# Tuning an antibody Fv against a DUF302 protein

The target is a DUF302 domain-containing protein from *Ectobacillus funiculus*. The site is a mostly helical surface, rich in charged and polar side chains, that brings an early helix together with the end of the chain.

Target sequence: MQFHYTVISPYGTDETVHRLENALQNDGFGILWRFDVQDKLQEKGFTFTETLQVLEVCNLEETHRILSENMMAGYFLPCKIAIYTEREQVHIGMPKPTAFISTLDDNELKAFAESMERRLANAIDRTVRG

Starting antibody Fv: VH: EVQLQQSGPELVKPGASVKMSCKASGYTLPDPYMHWVKQKPGQGLEWIGYIYLDDGETKYNEKFKGKATLTSDKSSSTAYMELSSLTSEDSAVYYCARDFNMDYWGQGTLVTVSA VL: DIVMTQSPATLSVTPGDRVSLSCRASQSIKRYFHWYRQKSHESPRLLIKYATELASGIPSRFSGSGSGSDFTLSINSVEPEDVGVYYCQNIHSQPLTFGSGTKLEIK

The two are predicted to dock like this:
């Protein structure tokens, strides 16, 4: 079982992030936080030539609902999407929510994870369509 | 290679509506964003909104909500824009521009609103 | 709405000149910024995307720079075919907004 969903983007990193933001907004998701790992590493004096941006994504209304039912959802929220270069190719991917919560005995949390994974995978697919 | 063919010029009366089209063609399918842009004679550019041709999802500049309605026909790669309750302020050239970054532009549709 | 302010409004040059066109955003838009050129009686054409990336088929004499709120389009040796109006564009947030244009003229 593969723990991640990852695809190759035909676009540069900035454009891939921008397209993802647009696709996420169409499904009611927002980017709560982003971390430019290359920028931070270089600020600290490390040599790092690949790009890596980590985005934390959620739908706040749905997050409020699921946390009202099970606070352990906080271990898995917000969802993470990474956009990075490797061997001159831009990758975009996420850990699968269903891979992390399959061991839980909470059917509503499982259904939430399945819905979230499907919608985020679709947003990723729209991002790289071209 | 990718071409956008817009419908011909329209001469319309105040208060009427007009519907124009933009059809994409070419061997390589571009991404399905179709933007619409207004340009009054001798003036700059205003973004109206876009439609995502695959599912018909739209985003509008608030200024054009209620004025413009974007629709599409996915099977023919054609987008439509309808302008309602026309006034002289609506006289302009209207462009469609395809791709997320607006790489491909149609030739424009001239709309003239005249009593 | 993000206001895009272009300067100068008109620029008259001699072929071969190096020129720079300026655009300022009313707030930071990072590199989410495009340049277009519109020749007389034509539709706009994308020149530079994401502030610095040359669009397909655009000559290397064009270049873009800037990030945040201040952006520059440079033409290192103007040719007669470069006559037209140059527009900058915010693509950071909706509504997408354009500058009022810089008209480039050849003497």
């Amino acid at each position: 079982m593969q723990f991640h969903y990852t695809v190759i983007s035909p676009y540069g990193t900035d454009e891939t992030v921008h397209r993802l933001e647009n696709a996420l907004q169409n499904d009611g998701f927002g980017i709560l936080w982003r971390f430019d790992v290359q920028d931070k590493l270089q600020e600290k004096g490390f040599t790092f030539t690949e790009t890596l941006q980590v985005l934390e994504v959620c739908n706040l209304e749905e997050t409020h609902r699921i946390l009202s039912e099970n606070m352990m959802a906080g271990y898995f929220l917000p969802c993470k999407i990474a956009i990075y270069t490797e061997r001159e190719q831009v990758h975009i991917g996420m850990p699968k929510p269903t891979a992390f919560i399959s061991t839980l005995d909470d059917n509503e949390l499982k259904a939430f994870a399945e819905s979230m994974e499907r919608r985020l995978a679709n947003a990723i697919d729209r991002t790289v369509r071209g | 290679e990718v071409q956008l063919q817009q419908s011909g010029p329209e001469l319309v009366k105040p208060g009427a509506s007009v519907k124009m089209s933009c059809k994409a063609s070419g061997y390589t399918l571009p991404d399905p964003y179709m933007h619409w842009v207004k340009q009054k004679p001798g003036q700059g550019l205003e973004w109206i909104g876009y439609i995502y041709l695959d599912d018909g999802e739209t985003k509008y500049n608030e200024k054009f909500k209620g004025k413009a309605t974007l629709t599409s026909d996915k099977s023919s790669s054609t987008a439509y824009m309808e302008l309602s309750s026309l006034t002289s302020e609506d006289s302009a050239v209207y462009y469609c521009a395809r791709d997320f970054n607006m790489d491909y532009w149609g030739q424009g549709t001239l709309v003239t609103v005249s009593a | 709405d993000i206001v895009m302010t272009q300067s100068p409004a008109t620029l008259s040059v001699t072929p071969g000149d190096r020129v720079s066109l300026s655009c300022r955003a009313s707030q930071s838009i990072k590199r989410y910024f495009h340049w277009y050129r519109q020749k007389s009686h034509e539709s706009p054409r994308l020149l530079i995307k994401y502030a610095t990336e040359l669009a397909s088929g655009i000559p290397s004499r064009f270049s873009g720079s800037g990030s945040g709120s201040d952006f520059t389009l440079s033409i290192n040796s103007v040719e007669p075919e470069d006559v037209g109006v140059y527009y900058c564009q915010n693509i950071h947030s909706q509504p997408l907004t354009f500058g009022s244009g810089t008209k480039l003229e050849i003497k």

Every structure and binding outcome here comes from computation, with nothing measured in the lab. Antibody residues carry H: or L: for the heavy or light chain and are numbered sequentially along each. Unprefixed residues, such as histidine H18, belong to the target. Each round modifies the best design so far, called the reference.

## Round 1: H:D55E/H:E57S/L:K30D

These substitutions make predicted binding much weaker, so the starting design remains the reference. There, H:D55 and H:E57 both form salt bridges with R126, while L:K30 sits near the similarly positive R34. Aspartate looks like a better neighbor for R34, but the variant cannot be placed reliably on the target. Losing the charge of H:E57 may outweigh any benefit.

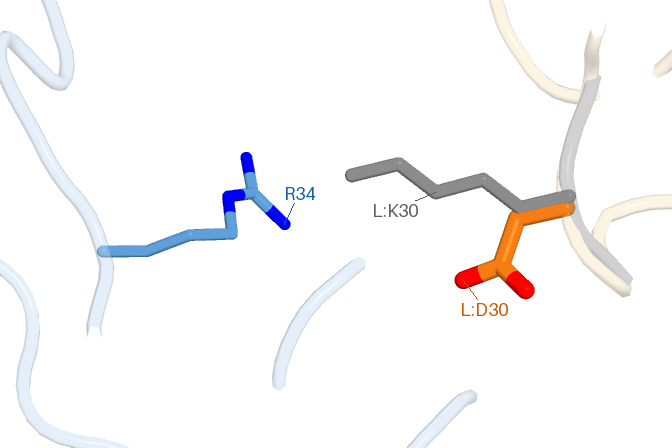
L:K30D beside R34, overlaid on the reference pose, with the old side chain gray, the new one orange and target residues blue. The close-ups each come from a single predicted structure, whose polar contacts are dashed; the discussion ignores those that don't recur across predictions.

## Round 2: H:Y52L/H:F100V/L:Y50M

The modelled interaction gets far weaker with this trio, which is discarded. In the reference, H:Y52 rests against R126, H:F100 covers H18, R19 and N22, and L:Y50 lies across D14, E15 and H18, hydrogen bonding to the histidine. The variant has no dependable pose, perhaps because aliphatic side chains cannot reproduce those broad aromatic faces.

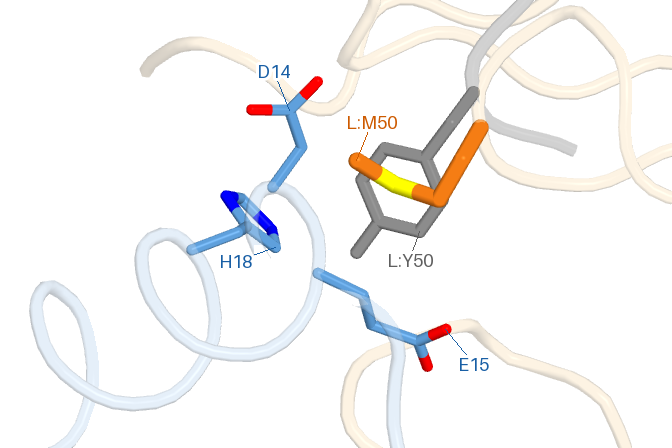
L:Y50M with target residues D14, E15 and H18.

## Round 3: H:L29S/L:K30R/L:I91T

This combination is predicted to improve binding and becomes the reference. Where leucine only grazes G130, H:S29 hydrogen bonds to its backbone. L:R30 still puts positive charge near R34 but now packs against it, as flat arginine groups can. L:T91 keeps the backbone hydrogen bond to H18 while giving up isoleucine's packing.

Elsewhere, L:Y32 gains packing and a hydrogen bond with E21, and H:D55 loses its salt bridge to R126. No single substitution can be credited.

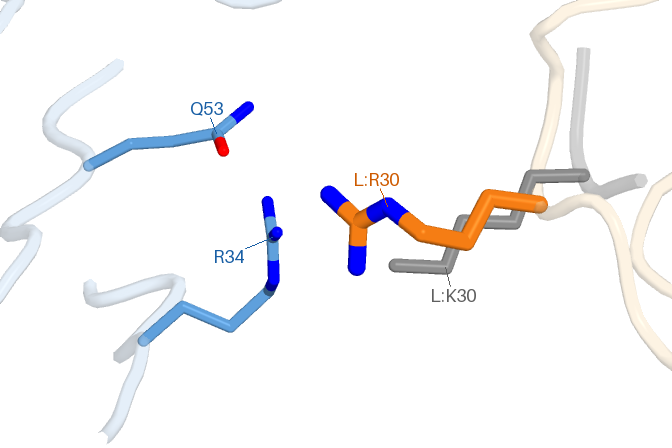
L:K30R with target residues R34 and Q53.

## Round 4: H:E57D/H:F100N

Predicted binding is much weaker for this pair, and the reference stands. Aspartate keeps the charge of H:E57 but shortens its reach toward R126 and N26. Asparagine removes the ring that H:F100 lays over H18, R19 and N22. Either loss could explain why the model finds no convincing placement.

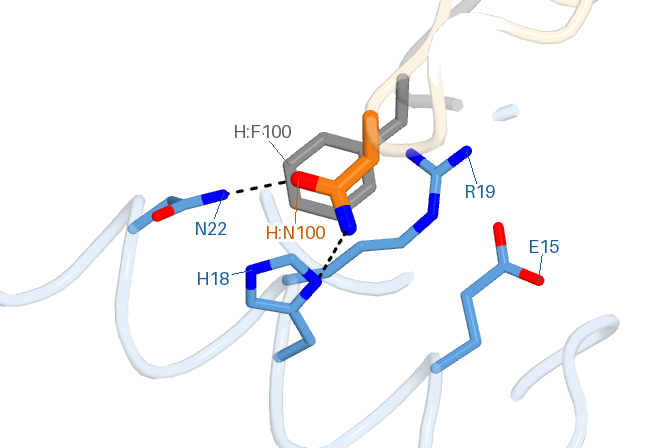
H:F100N among target residues E15, H18, R19 and N22.

## Round 5: H:Y33M/L:R31F/L:Y50S

Together these are predicted to impair binding severely, so none is kept. They remove the hydroxyl that H:Y33 offers N22, the charge that pairs L:R31 with D14, and the L:Y50 ring. The new contacts are uncertain, but the surface around D14 plausibly suffers from losing two partners at once.

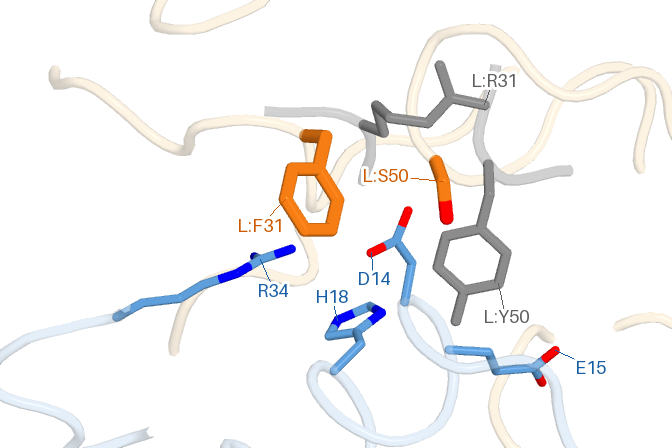
L:Y50S and L:R31F with D14, E15, H18 and R34.

## Round 6: H:D54V/L:R31A/L:Y32D

The modelled interaction weakens sharply, leaving the reference in place. Valine and alanine cannot form the salt bridges from H:D54 to R129 and from L:R31 to D14. Aspartate also puts an acid where L:Y32 meets H18 and E21. Repulsion from E21 is possible, though there is no reliable pose to show it.

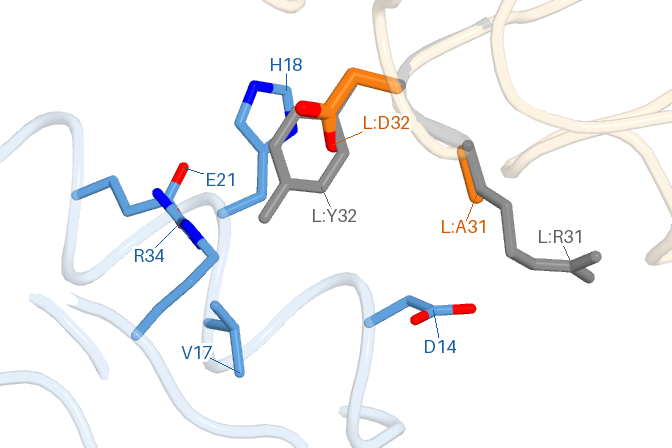
L:Y32D and L:R31A overlaid on the reference pose, near D14, V17, H18, E21 and R34.

## Round 7: H:D99G/L:T91S

With these two smaller residues, predicted binding is stronger, and both carry forward. H:D99 pairs with R19 in the starting design but has no persistent target contact by now, and neither does glycine. L:S91 makes the same backbone hydrogen bond to H18 as threonine. The contacts do not explain the gain.

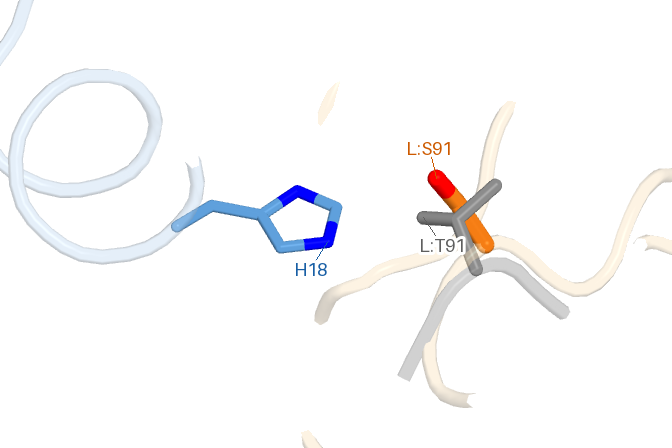
L:T91S next to target residue H18.

## Round 8: H:P30S/H:Y52R/H:F100Y

This set makes the modelled interaction much weaker and is dropped. Yet each new residue adds a hydrogen bond: H:S30 to the R129 backbone, H:R52 to the G130 backbone, and H:Y100 to N22.

The costs may be greater. H:R52 packs against R126 as tyrosine does, but brings like charges together. H:Y100 lacks phenylalanine's packing with N22, and H:P32 shifts from R129 to G130. The hydrogen bonds from H:Y33 to R126 and from H:Y50 to N22 also disappear. New bonds have to be weighed against those they displace.

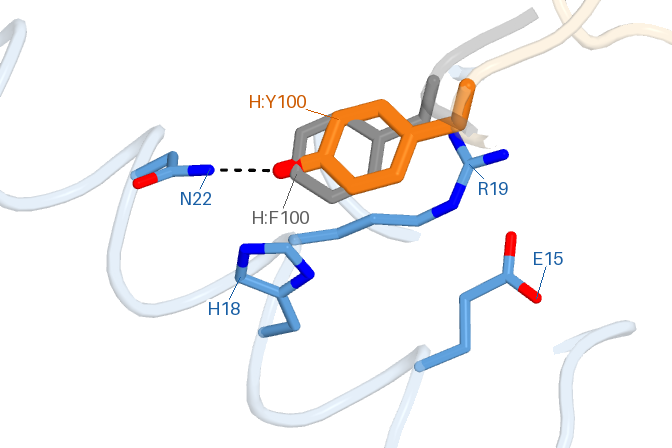
H:F100Y with target residues E15, H18, R19 and N22.

## Round 9: H:D31V/L:R30Y

Far weaker predicted binding follows from this pair, so the reference is unchanged. H:D31 forms a salt bridge with R19, and L:R30 now has one with E21. Tyrosine would remove the charge conflict with R34, but sacrificing both bridges probably costs more. The variant settles into no clear pose.

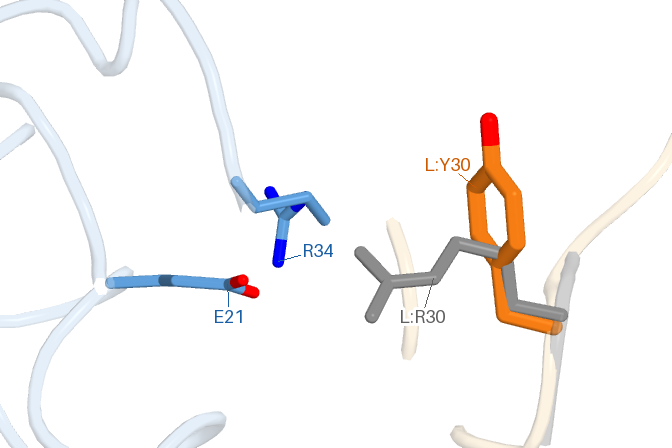
L:R30Y overlaid on the reference pose, beside E21 and R34.

## Round 10: H:D55H/L:R31Y/L:Y50F

These changes are predicted to impair binding greatly and are set aside. H:D55 only brushes R126, so suspicion falls on the light chain. Tyrosine cannot replace the L:R31 salt bridge to D14, and phenylalanine lacks the L:Y50 hydroxyl for bonding to H18. Without a trustworthy pose, this remains an inference.

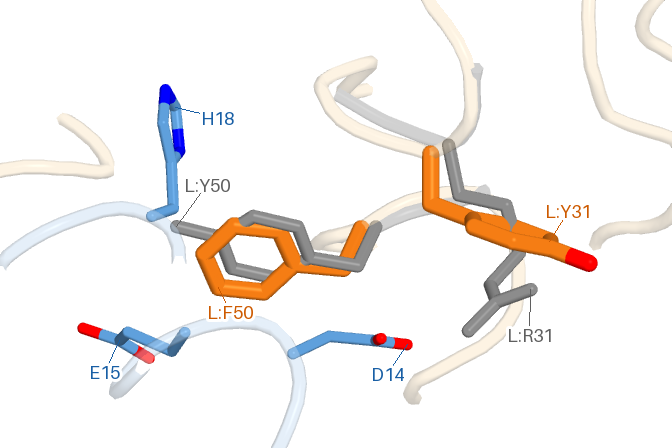
L:Y50F and L:R31Y overlaid on the reference pose, with D14, E15 and H18.

## Round 11: H:F100Y/L:Y32K/L:Y50N

Here the modelled interaction gets much weaker, and the reference holds. All three original rings touch H18, and two give way to nonaromatic polar side chains. Lysine could in principle pair with E21, but the variant's placement is unresolved. Dismantling the aromatic surroundings of H18 is a likely cause.

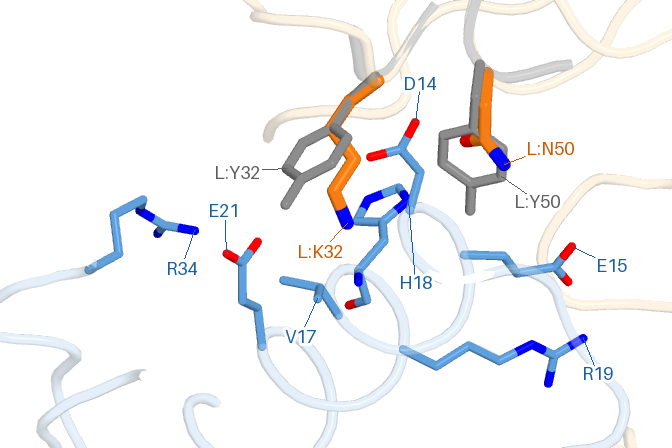
L:Y32K and L:Y50N overlaid on the reference pose, around D14, E15, H18 and E21.

## Round 12: H:S29F/H:Y52N/L:Y32R

Predicted binding becomes far weaker, and the substitutions are not retained. H:S29 now makes only glancing contact with G130, whereas H:Y52 leans on R126 and L:Y32 engages H18 and E21. The missing tyrosines seem the larger loss, although the model gives no firm picture of their replacements.

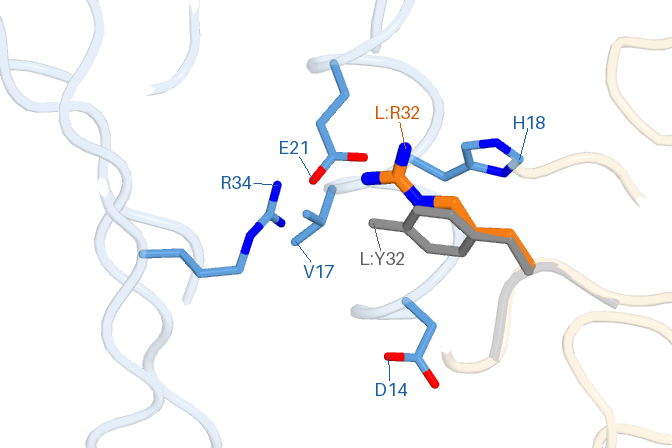
L:Y32R overlaid on the reference pose, with D14, V17, H18, E21 and R34.

## Round 13: H:S29F/L:S91I

This pair is predicted to impair binding, so both serines stay. H:F29 finds no lasting target contact in place of serine's light touch on G130. L:I91, the starting residue, keeps the backbone hydrogen bond and restores packing against H18. That extra contact does not yield a better design, and the cause of the decline is unclear.

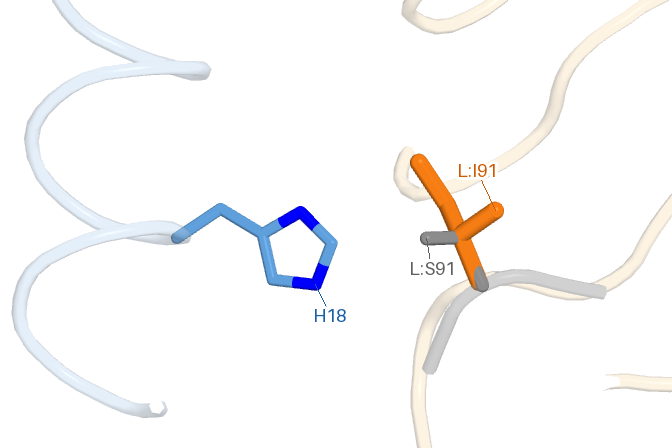
L:S91I next to target residue H18.

## Round 14: H:Y33E/H:Y52P/L:R31Y

The modelled interaction is much weaker with these three, and the reference is kept. H:Y33 hydrogen bonds to N22 and R126, H:Y52 supports R126, and L:R31 pairs with D14. Replacing them leaves no well-defined pose. Besides removing a ring, proline may distort its loop.

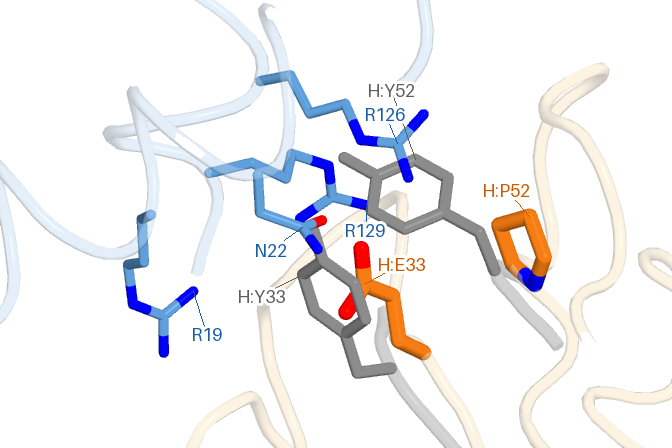
H:Y33E and H:Y52P overlaid on the reference pose, near R19, N22, R126 and R129.

## The resulting design

The best design comes from round 7 and carries H:L29S/H:D99G/L:K30R/L:I91S. Its predicted binding is much stronger than the starting design's, with moderate confidence in the modelled interface.

Final sequence: VH: EVQLQQSGPELVKPGASVKMSCKASGYTSPDPYMHWVKQKPGQGLEWIGYIYLDDGETKYNEKFKGKATLTSDKSSSTAYMELSSLTSEDSAVYYCARGFNMDYWGQGTLVTVSA VL: DIVMTQSPATLSVTPGDRVSLSCRASQSIRRYFHWYRQKSHESPRLLIKYATELASGIPSRFSGSGSGSDFTLSINSVEPEDVGVYYCQNSHSQPLTFGSGTKLEIK

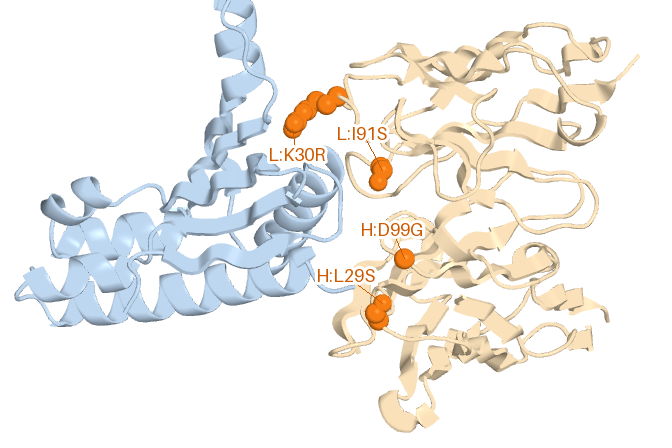
The final complex, with the target pale blue, the binder pale orange and side chains that differ from the start as orange spheres.

## What this target wants from a binder

The predictions favor aromatic rings around H18, supplied by H:F100, L:Y32 and L:Y50, and another against R126 from H:Y52. Around these they favor complementary charges. The acids H:D31, H:D54 and H:E57 meet R19, R129 and R126, respectively, while the bases L:R30, L:R31 and L:K49 meet E21, D14 and E15. Hydrogen-bonding side chains at H:Y33, H:Y50 and H:K59 serve the asparagines N22 and N26.

Small residues are favored at H:29, H:99 and L:91, though all substitutions come in groups, so individual preferences remain tentative. The predictions argue against stripping away the rings, neutralizing salt bridges or placing positive charge against R126, even in a design that gains hydrogen bonds elsewhere.